# Nanobody variants against a DUF2383 domain-containing protein

The target was a DUF2383 domain-containing protein from Xanthomonadales.

Target sequence: MTTNNPELRQEKVETLNELIQATRDSAEFYADAAKAVTNPQLRSLFGEIAESKQGLVGSMSREVRAEAGEPATEGSLRGSLHQFYSTVRAEMAKEHGDYAYVSQLEKSEDRLMAAFHDVIKRDDAPKAVKESLLSYLPKVQQHHDTMRERKWAMEARH

Starting nanobody, numbered sequentially along the chain: QVQLVESGGGLVQAGGSLRLSCAASGFFDSIFGMNWFRRAPGKEREFVAAISTDEDVTFYTDSVQGRFTISRDHAKNTVSLQMNSLRPEDTAVYYCAATSFRGGRSYSYWGQGTRVTVSA

Predicted structure:
Amino acid sequence: MTTNNPELRQEKVETLNELIQATRDSAEFYADAAKAVTNPQLRSLFGEIAESKQGLVGSMSREVRAEAGEPATEGSLRGSLHQFYSTVRAEMAKEHGDYAYVSQLEKSEDRLMAAFHDVIKRDDAPKAVKESLLSYLPKVQQHHDTMRERKWAMEARH
Amino acid sequence: QVQLVESGGGLVQAGGSLRLSCAASGFFDSIFGMNWFRRAPGKEREFVAAISTDEDVTFYTDSVQGRFTISRDHAKNTVSLQMNSLRPEDTAVYYCAATSFRGGRSYSYWGQGTRVTVSA
């Protein structure tokens, strides 16, 4: 459904594009970690989450196109989100044990949740923008909670 | 400590209704979303419904759209799930969940669940 107010449409497109970039980077982190981990169950789990995040990218991209916008295609992010994801990308390029990959992915999920939270809590964000984010949030929360549970399970063994 | 307590589960015949309630205590400055999930026998937890804490924006999984209504009492920090036209497939343990954000980190909180059984 196309947003009728041009200013609201532009803000919705800009917000979705930032989250598209973050979600695409997150999918890439999982795909890279899947190649690196030694535990087959972790490899399978990371692959599944990477695919799920690509599905979210697809959904958000379709919504941007429905608003006559251009979906983000580059990995560049703005502001503090850009700095954080650059740090995560650098860490994921290093070799780690399986726990370190899970821990880094859990941290990246915290930041993605924070990006959604920042918009939803803003008084000045339009209801239509918040509605779109709420529609994507359950899957993002599921990914976050999965990594948290995996991290805790690995910590409990020690 | 944040606590979520669900209530309202029980046994009901297909086509019937139940109203679940979730009371939140111990926080409120940092909660940005409250949700219902459910776990059917032999399955993973699945999302059911969500509501924002600020503006009552809602979202539902496809299988419950039009039958379930999530609502919030702003003054009491409670979230309800009105479940109408229940089907045997809705049989599950229903969990209330909340997400807070503080200190740059996201925290998820879960209740212990309330059982809903829908008989044919």

Every structure and outcome here reflects a computed prediction of the interface, not a laboratory measurement.

## The base of CDR3

Trial 1. In our computational screen, T to Y at position 99 was predicted to strengthen binding greatly. The threonine had hydrogen-bonded to target Q141, whereas the tyrosine lay against both Q141 and L137, suggesting that its ring covered nonpolar surface beyond threonine's reach. Binder S106 picked up a hydrogen bond to target Q141, and binder D54 formed a salt bridge with target K121. This variant became the current lead.

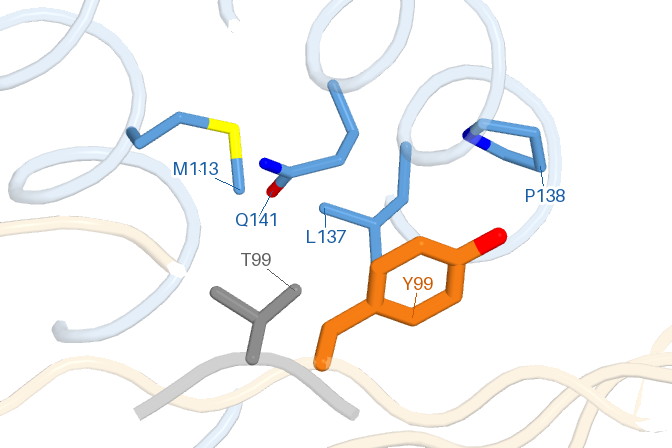
T to Y at position 99, with the old side chain in gray, the new one in orange, and target M113, L137, P138 and Q141 in blue. Each close-up shows one of several predicted models, with close polar atoms joined by dashes; the discussion ignores those that don't recur across predictions.

## CDR2, CDR1 and the surface around target I120

Trial 2. Carrying S to L at position 52 and Y to K at position 107, the nanobody was predicted to be a weaker binder than the current lead. In CDR2, leucine settled against target I120, which serine had only grazed. In CDR3, either residue at 107 merely brushed target Q141 and R148. Binder F47 shifted away from target P138, and binder F32 lost target L137. Neither mutation could be blamed alone, and both were dropped.

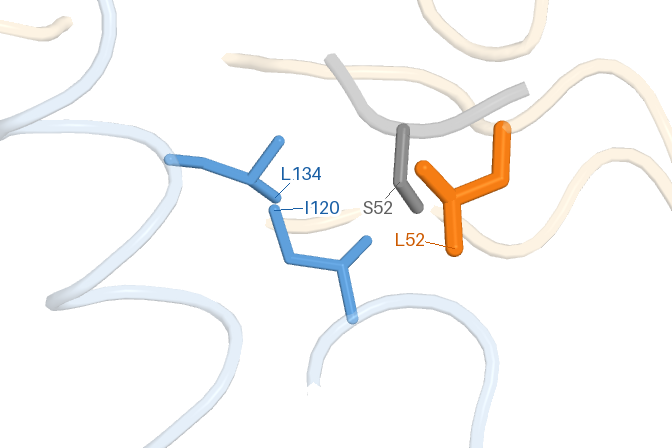
S to L at position 52, beside target I120 and L134.

Trial 3. F to L at position 32 with F to Y at position 59: a much worse binder, by prediction. In CDR1, F32 had rested against target H117, I120, K121 and L137, and leucine kept only H117 and K121. Binder Y59 met target S135 as before, while binder D54 lost its salt bridge. Reduced hydrophobic contact may have contributed, but the two mutations were not separated. Neither was kept.

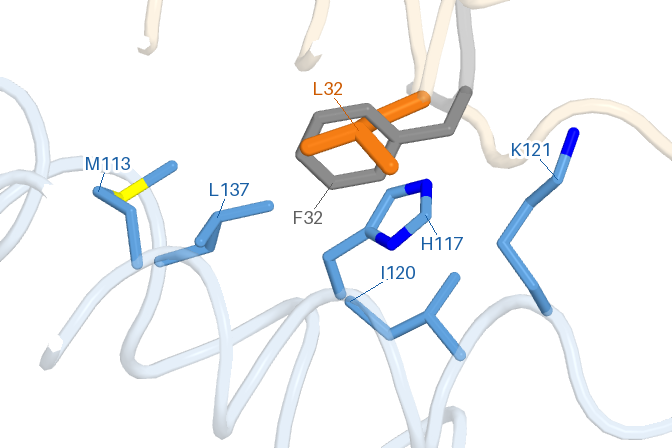
F to L at position 32, with target H117, I120, K121 and L137.

Trial 4. In the screen, F to W at position 32 was predicted to weaken binding. The larger ring reached target M113 and gave up K121. Binder Y99 also lost target L137, and binder S106 and S108 lost contacts with target Q141. In this background, tryptophan may have disturbed the seating of CDR3, and F32 stayed.

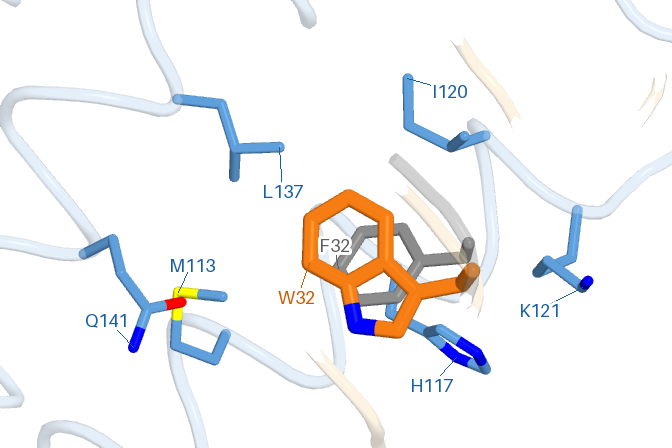
F to W at position 32, among target M113, H117, I120, K121, L137 and Q141.

## The polar stretch of CDR3

Trial 5. With R to Y at position 105 and S to Y at position 108, the nanobody was expected to bind far more weakly than the current lead. Binder R105 had formed salt bridges with target E106 and D110, while binder S108 had touched target Q141 and hydrogen-bonded to D145. The variant could not be placed reliably on the target, so its new contacts were unknown. Lost charge pairing and crowding were both plausible causes. The pair was discarded.

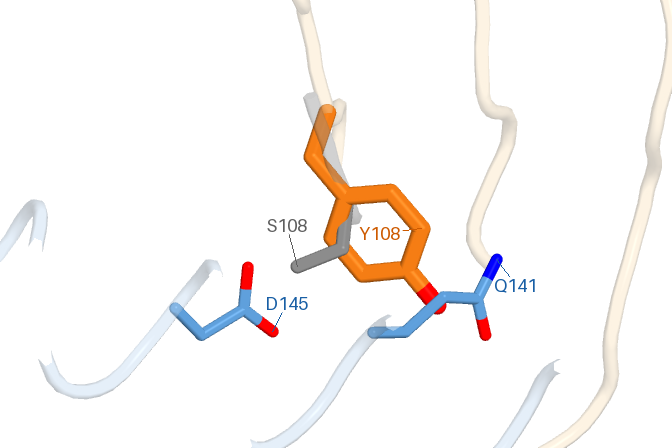
S to Y at position 108, near target Q141 and D145.

## CDR1 and CDR2 near target K130 and L134

Trial 6. F to I at position 28 with S to L at position 52: a better predicted binder. Position 28 made no lasting target contact with either side chain. Binder L52 now nestled among target I120, K130 and L134, more fully than in trial 2, and binder E55 added close contact with K130. That fuller fit may have helped, although the contacts did not explain what I28 contributed. Both mutations entered the current lead.

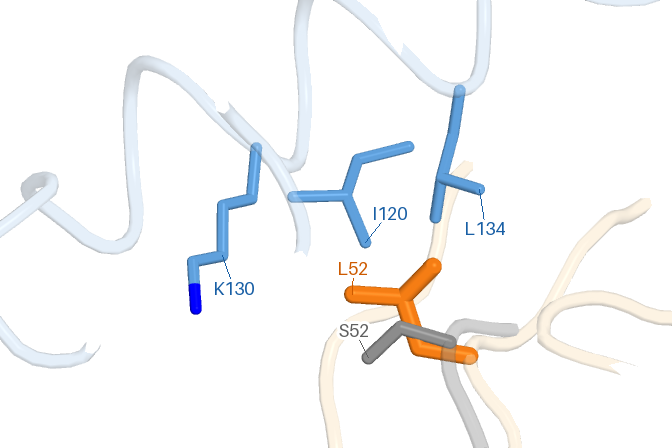
S to L at position 52, with target I120, K130 and L134.

Trial 7. Our screen predicted that E to D at position 55 would weaken binding greatly. Glutamate had lain against target K130 and formed a salt bridge with it, but aspartate held no steady contact. Binder L52 and V57 also lost K130. Aspartate has the same charge and is one methylene shorter, so it probably could not reach the lysine from this arrangement of the loop. The current lead kept E55.

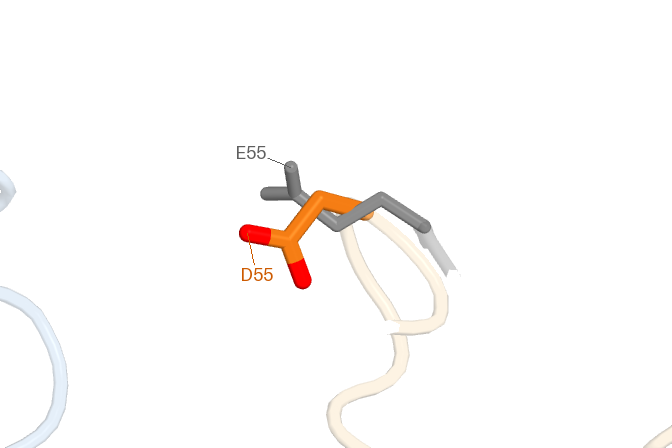
E to D at position 55, with the old binder laid onto the new pose and no target residue close enough to draw.

Trial 8. Carrying G to V at position 33, L to S at position 52 and E to D at position 55, the nanobody was predicted to be a stronger binder than the current lead. Glycine had made no steady contact, whereas valine met target I120 and L134, the hydrophobic pair that the restored S52 only skimmed. Binder D55 now formed a salt bridge with target K130, and binder V57 gained target L134.

One reading was that V33 took over the hydrophobic role of L52, while the smaller serine let CDR2 settle within aspartate's reach of the lysine. The mutation that had been costly alone in trial 7 was thus compatible with different neighbours. All three were carried forward.

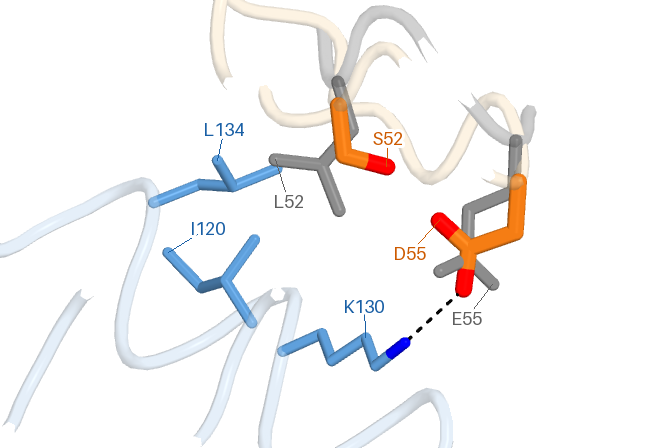
L to S at position 52 and E to D at position 55, with target I120, K130 and L134.

Trial 9. F to I at position 59: essentially no change in predicted binding. Isoleucine preserved the contacts with target L134 and S135 and added E131, so an aromatic ring seemed unnecessary here. Elsewhere, binder F32 gained target L137, while binder V33 lost target I120. The current lead was retained.

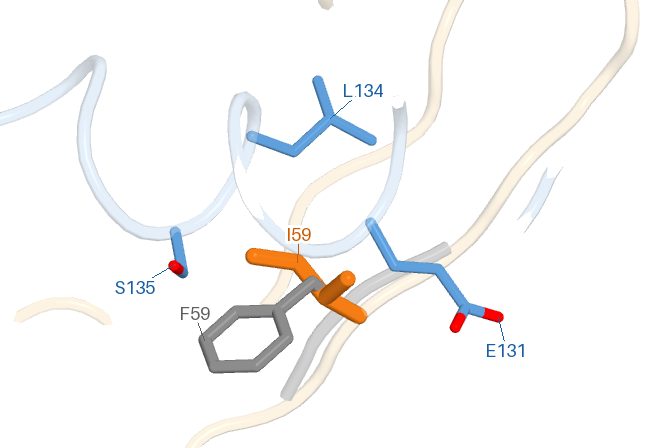
F to I at position 59, beside target E131, L134 and S135.

## CDR3 near target D110 and D145

Trial 10. In the screen, V to I at position 33, S to D at position 106 and S to R at position 108 were together predicted to weaken binding greatly. Binder I33 kept target L134 but lost I120. Binder D106 and R108 made new salt bridges with target R148 and D145, respectively. However, D106 sat near the like charge of target D110, and the serines' backbone hydrogen bond to D110 and contacts with target Q141 disappeared. Binder Y99 also lost target L137. Repulsion and added bulk may have outweighed the new ion pairs, though no single mutation was isolated. None was kept.

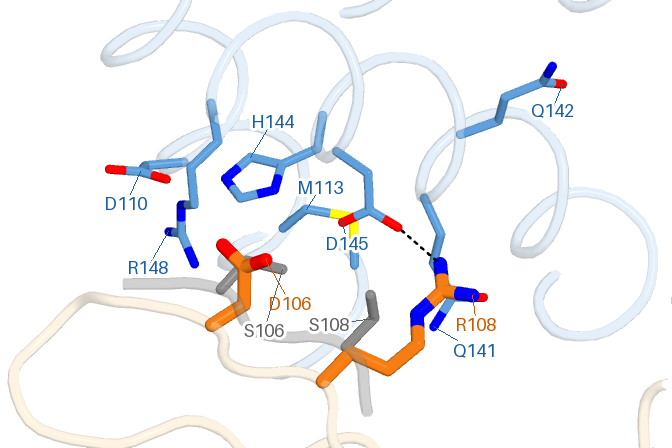
S to D at position 106 and S to R at position 108, with target D110, M113, Q141, H144, D145 and R148.

## The loops around target H117, K121 and L137

Trial 11. With I to T at position 28, D to S at position 54 and R to Y at position 102, the nanobody was expected to bind much like the current lead. Positions 28 and 102 had no stable target contact before or after. Binder S54 gave up the salt bridge with target K121 but hydrogen-bonded to target K130 and the backbone of I120, perhaps an even exchange. The mutations were not adopted.

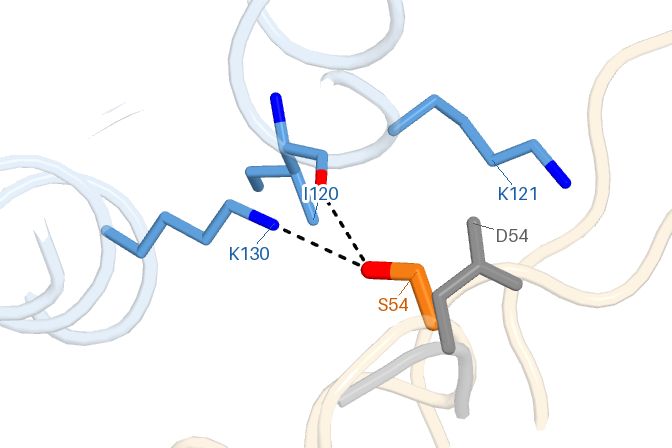
D to S at position 54, with target I120, K121 and K130.

Trial 12. F to H at position 32, S to T at position 52 and D to G at position 54: no appreciable change in modelled binding. Histidine hydrogen-bonded to target H117 and touched K121 but left I120. Threonine made firmer contact with target I120 and L134, possibly compensating, while glycine lost the K121 salt bridge. The current lead stood.

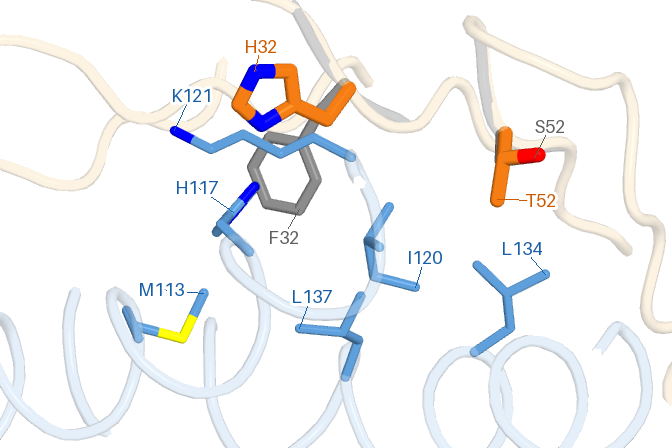
F to H at position 32 and S to T at position 52, among target H117, I120, K121 and L134.

Trial 13. In our screen, D to Y at position 54, F to A at position 59 and R to H at position 105 were predicted to leave binding about the same. Tyrosine replaced the salt bridge with contacts across target H117, I120 and K121, including a hydrogen bond to H117. Alanine held only target L134. Histidine lost arginine's salt bridges but hydrogen-bonded to target D110. Gains may have offset losses, and the set was not carried forward.

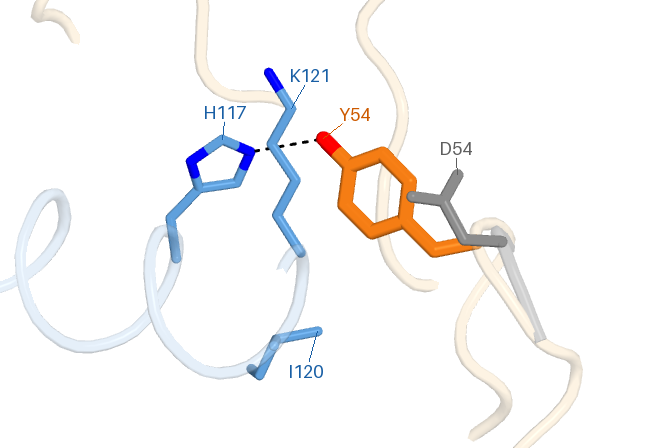
D to Y at position 54, beside target H117, I120 and K121.

Trial 14. Carrying Y to M at position 99 and Y to L at position 107, the nanobody was predicted to be little different from the current lead. Methionine retained target L137 and Q141 while losing P138, suggesting that nonpolar reach mattered more at 99 than the ring itself. Binder L107 remained at the fringe of target Q141 and R148. Both tyrosines stayed.

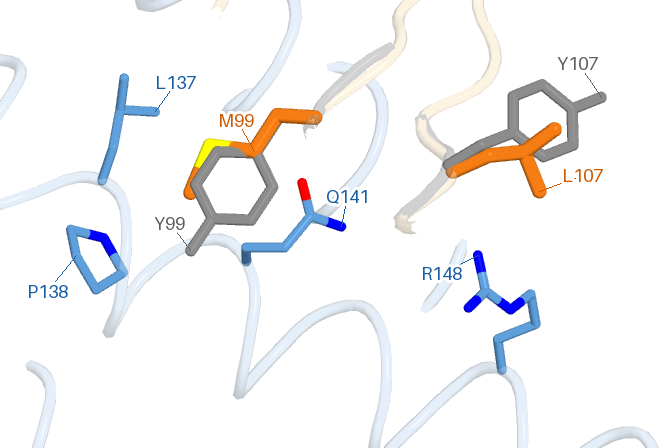
Y to M at position 99 and Y to L at position 107, with target L137, P138, Q141 and R148.

Trial 15. F to W at position 32: about the same predicted binding. Tryptophan kept target H117 and I120 and added M113, F116 and L137, while binder V33 lost target I120. The CDR3 contacts lost in trial 4 survived this time, which may explain the milder result. The broader contact brought no clear advantage, and F32 remained.

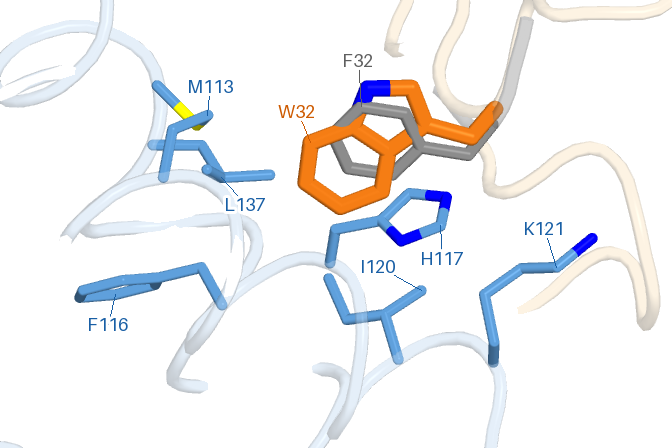
F to W at position 32, with target M113, F116, H117, I120 and L137.

## The whole interface

The best design overall came from trial 8 and was predicted to bind far better than the start. It carried F to I at position 28, G to V at position 33, E to D at position 55 and T to Y at position 99.

Final sequence: QVQLVESGGGLVQAGGSLRLSCAASGFIDSIFVMNWFRRAPGKEREFVAAISTDDDVTFYTDSVQGRFTISRDHAKNTVSLQMNSLRPEDTAVYYCAAYSFRGGRSYSYWGQGTRVTVSA

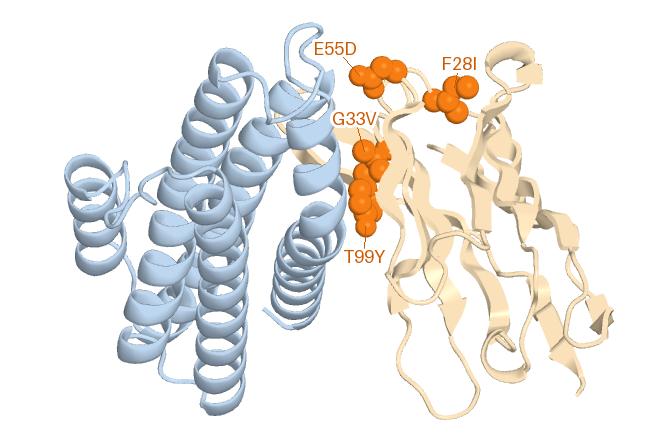
The final complex, with the target in pale blue, the binder in pale orange and the side chains that differ from the start as orange spheres.

The predictions favored a binder that covered the helical surface formed by target I120, L134, L137 and P138. The clearest single preference was for a large, mostly nonpolar side chain at binder position 99, either tyrosine or apparently methionine. Improved designs also placed a hydrophobic residue against target I120 and L134, from binder V33 or L52. Binder F32 and F101 covered the area around target H117, and framework F37 and F47 met target P138, though of these only F32 was varied.

Around that core, the predictions favored an acid at binder position 55 able to reach target K130, arginine or another hydrogen-bonding partner for target D110 at 105, and small serines at 106 and 108. Binder positions 54 and 59 accepted several kinds of side chain. The changes to avoid were bulky or charged replacements for those serines in the combinations tried, L32 paired with Y59, and shortening E55 alone while G33 and L52 were present. Tryptophan at 32 offered no predicted gain in either background.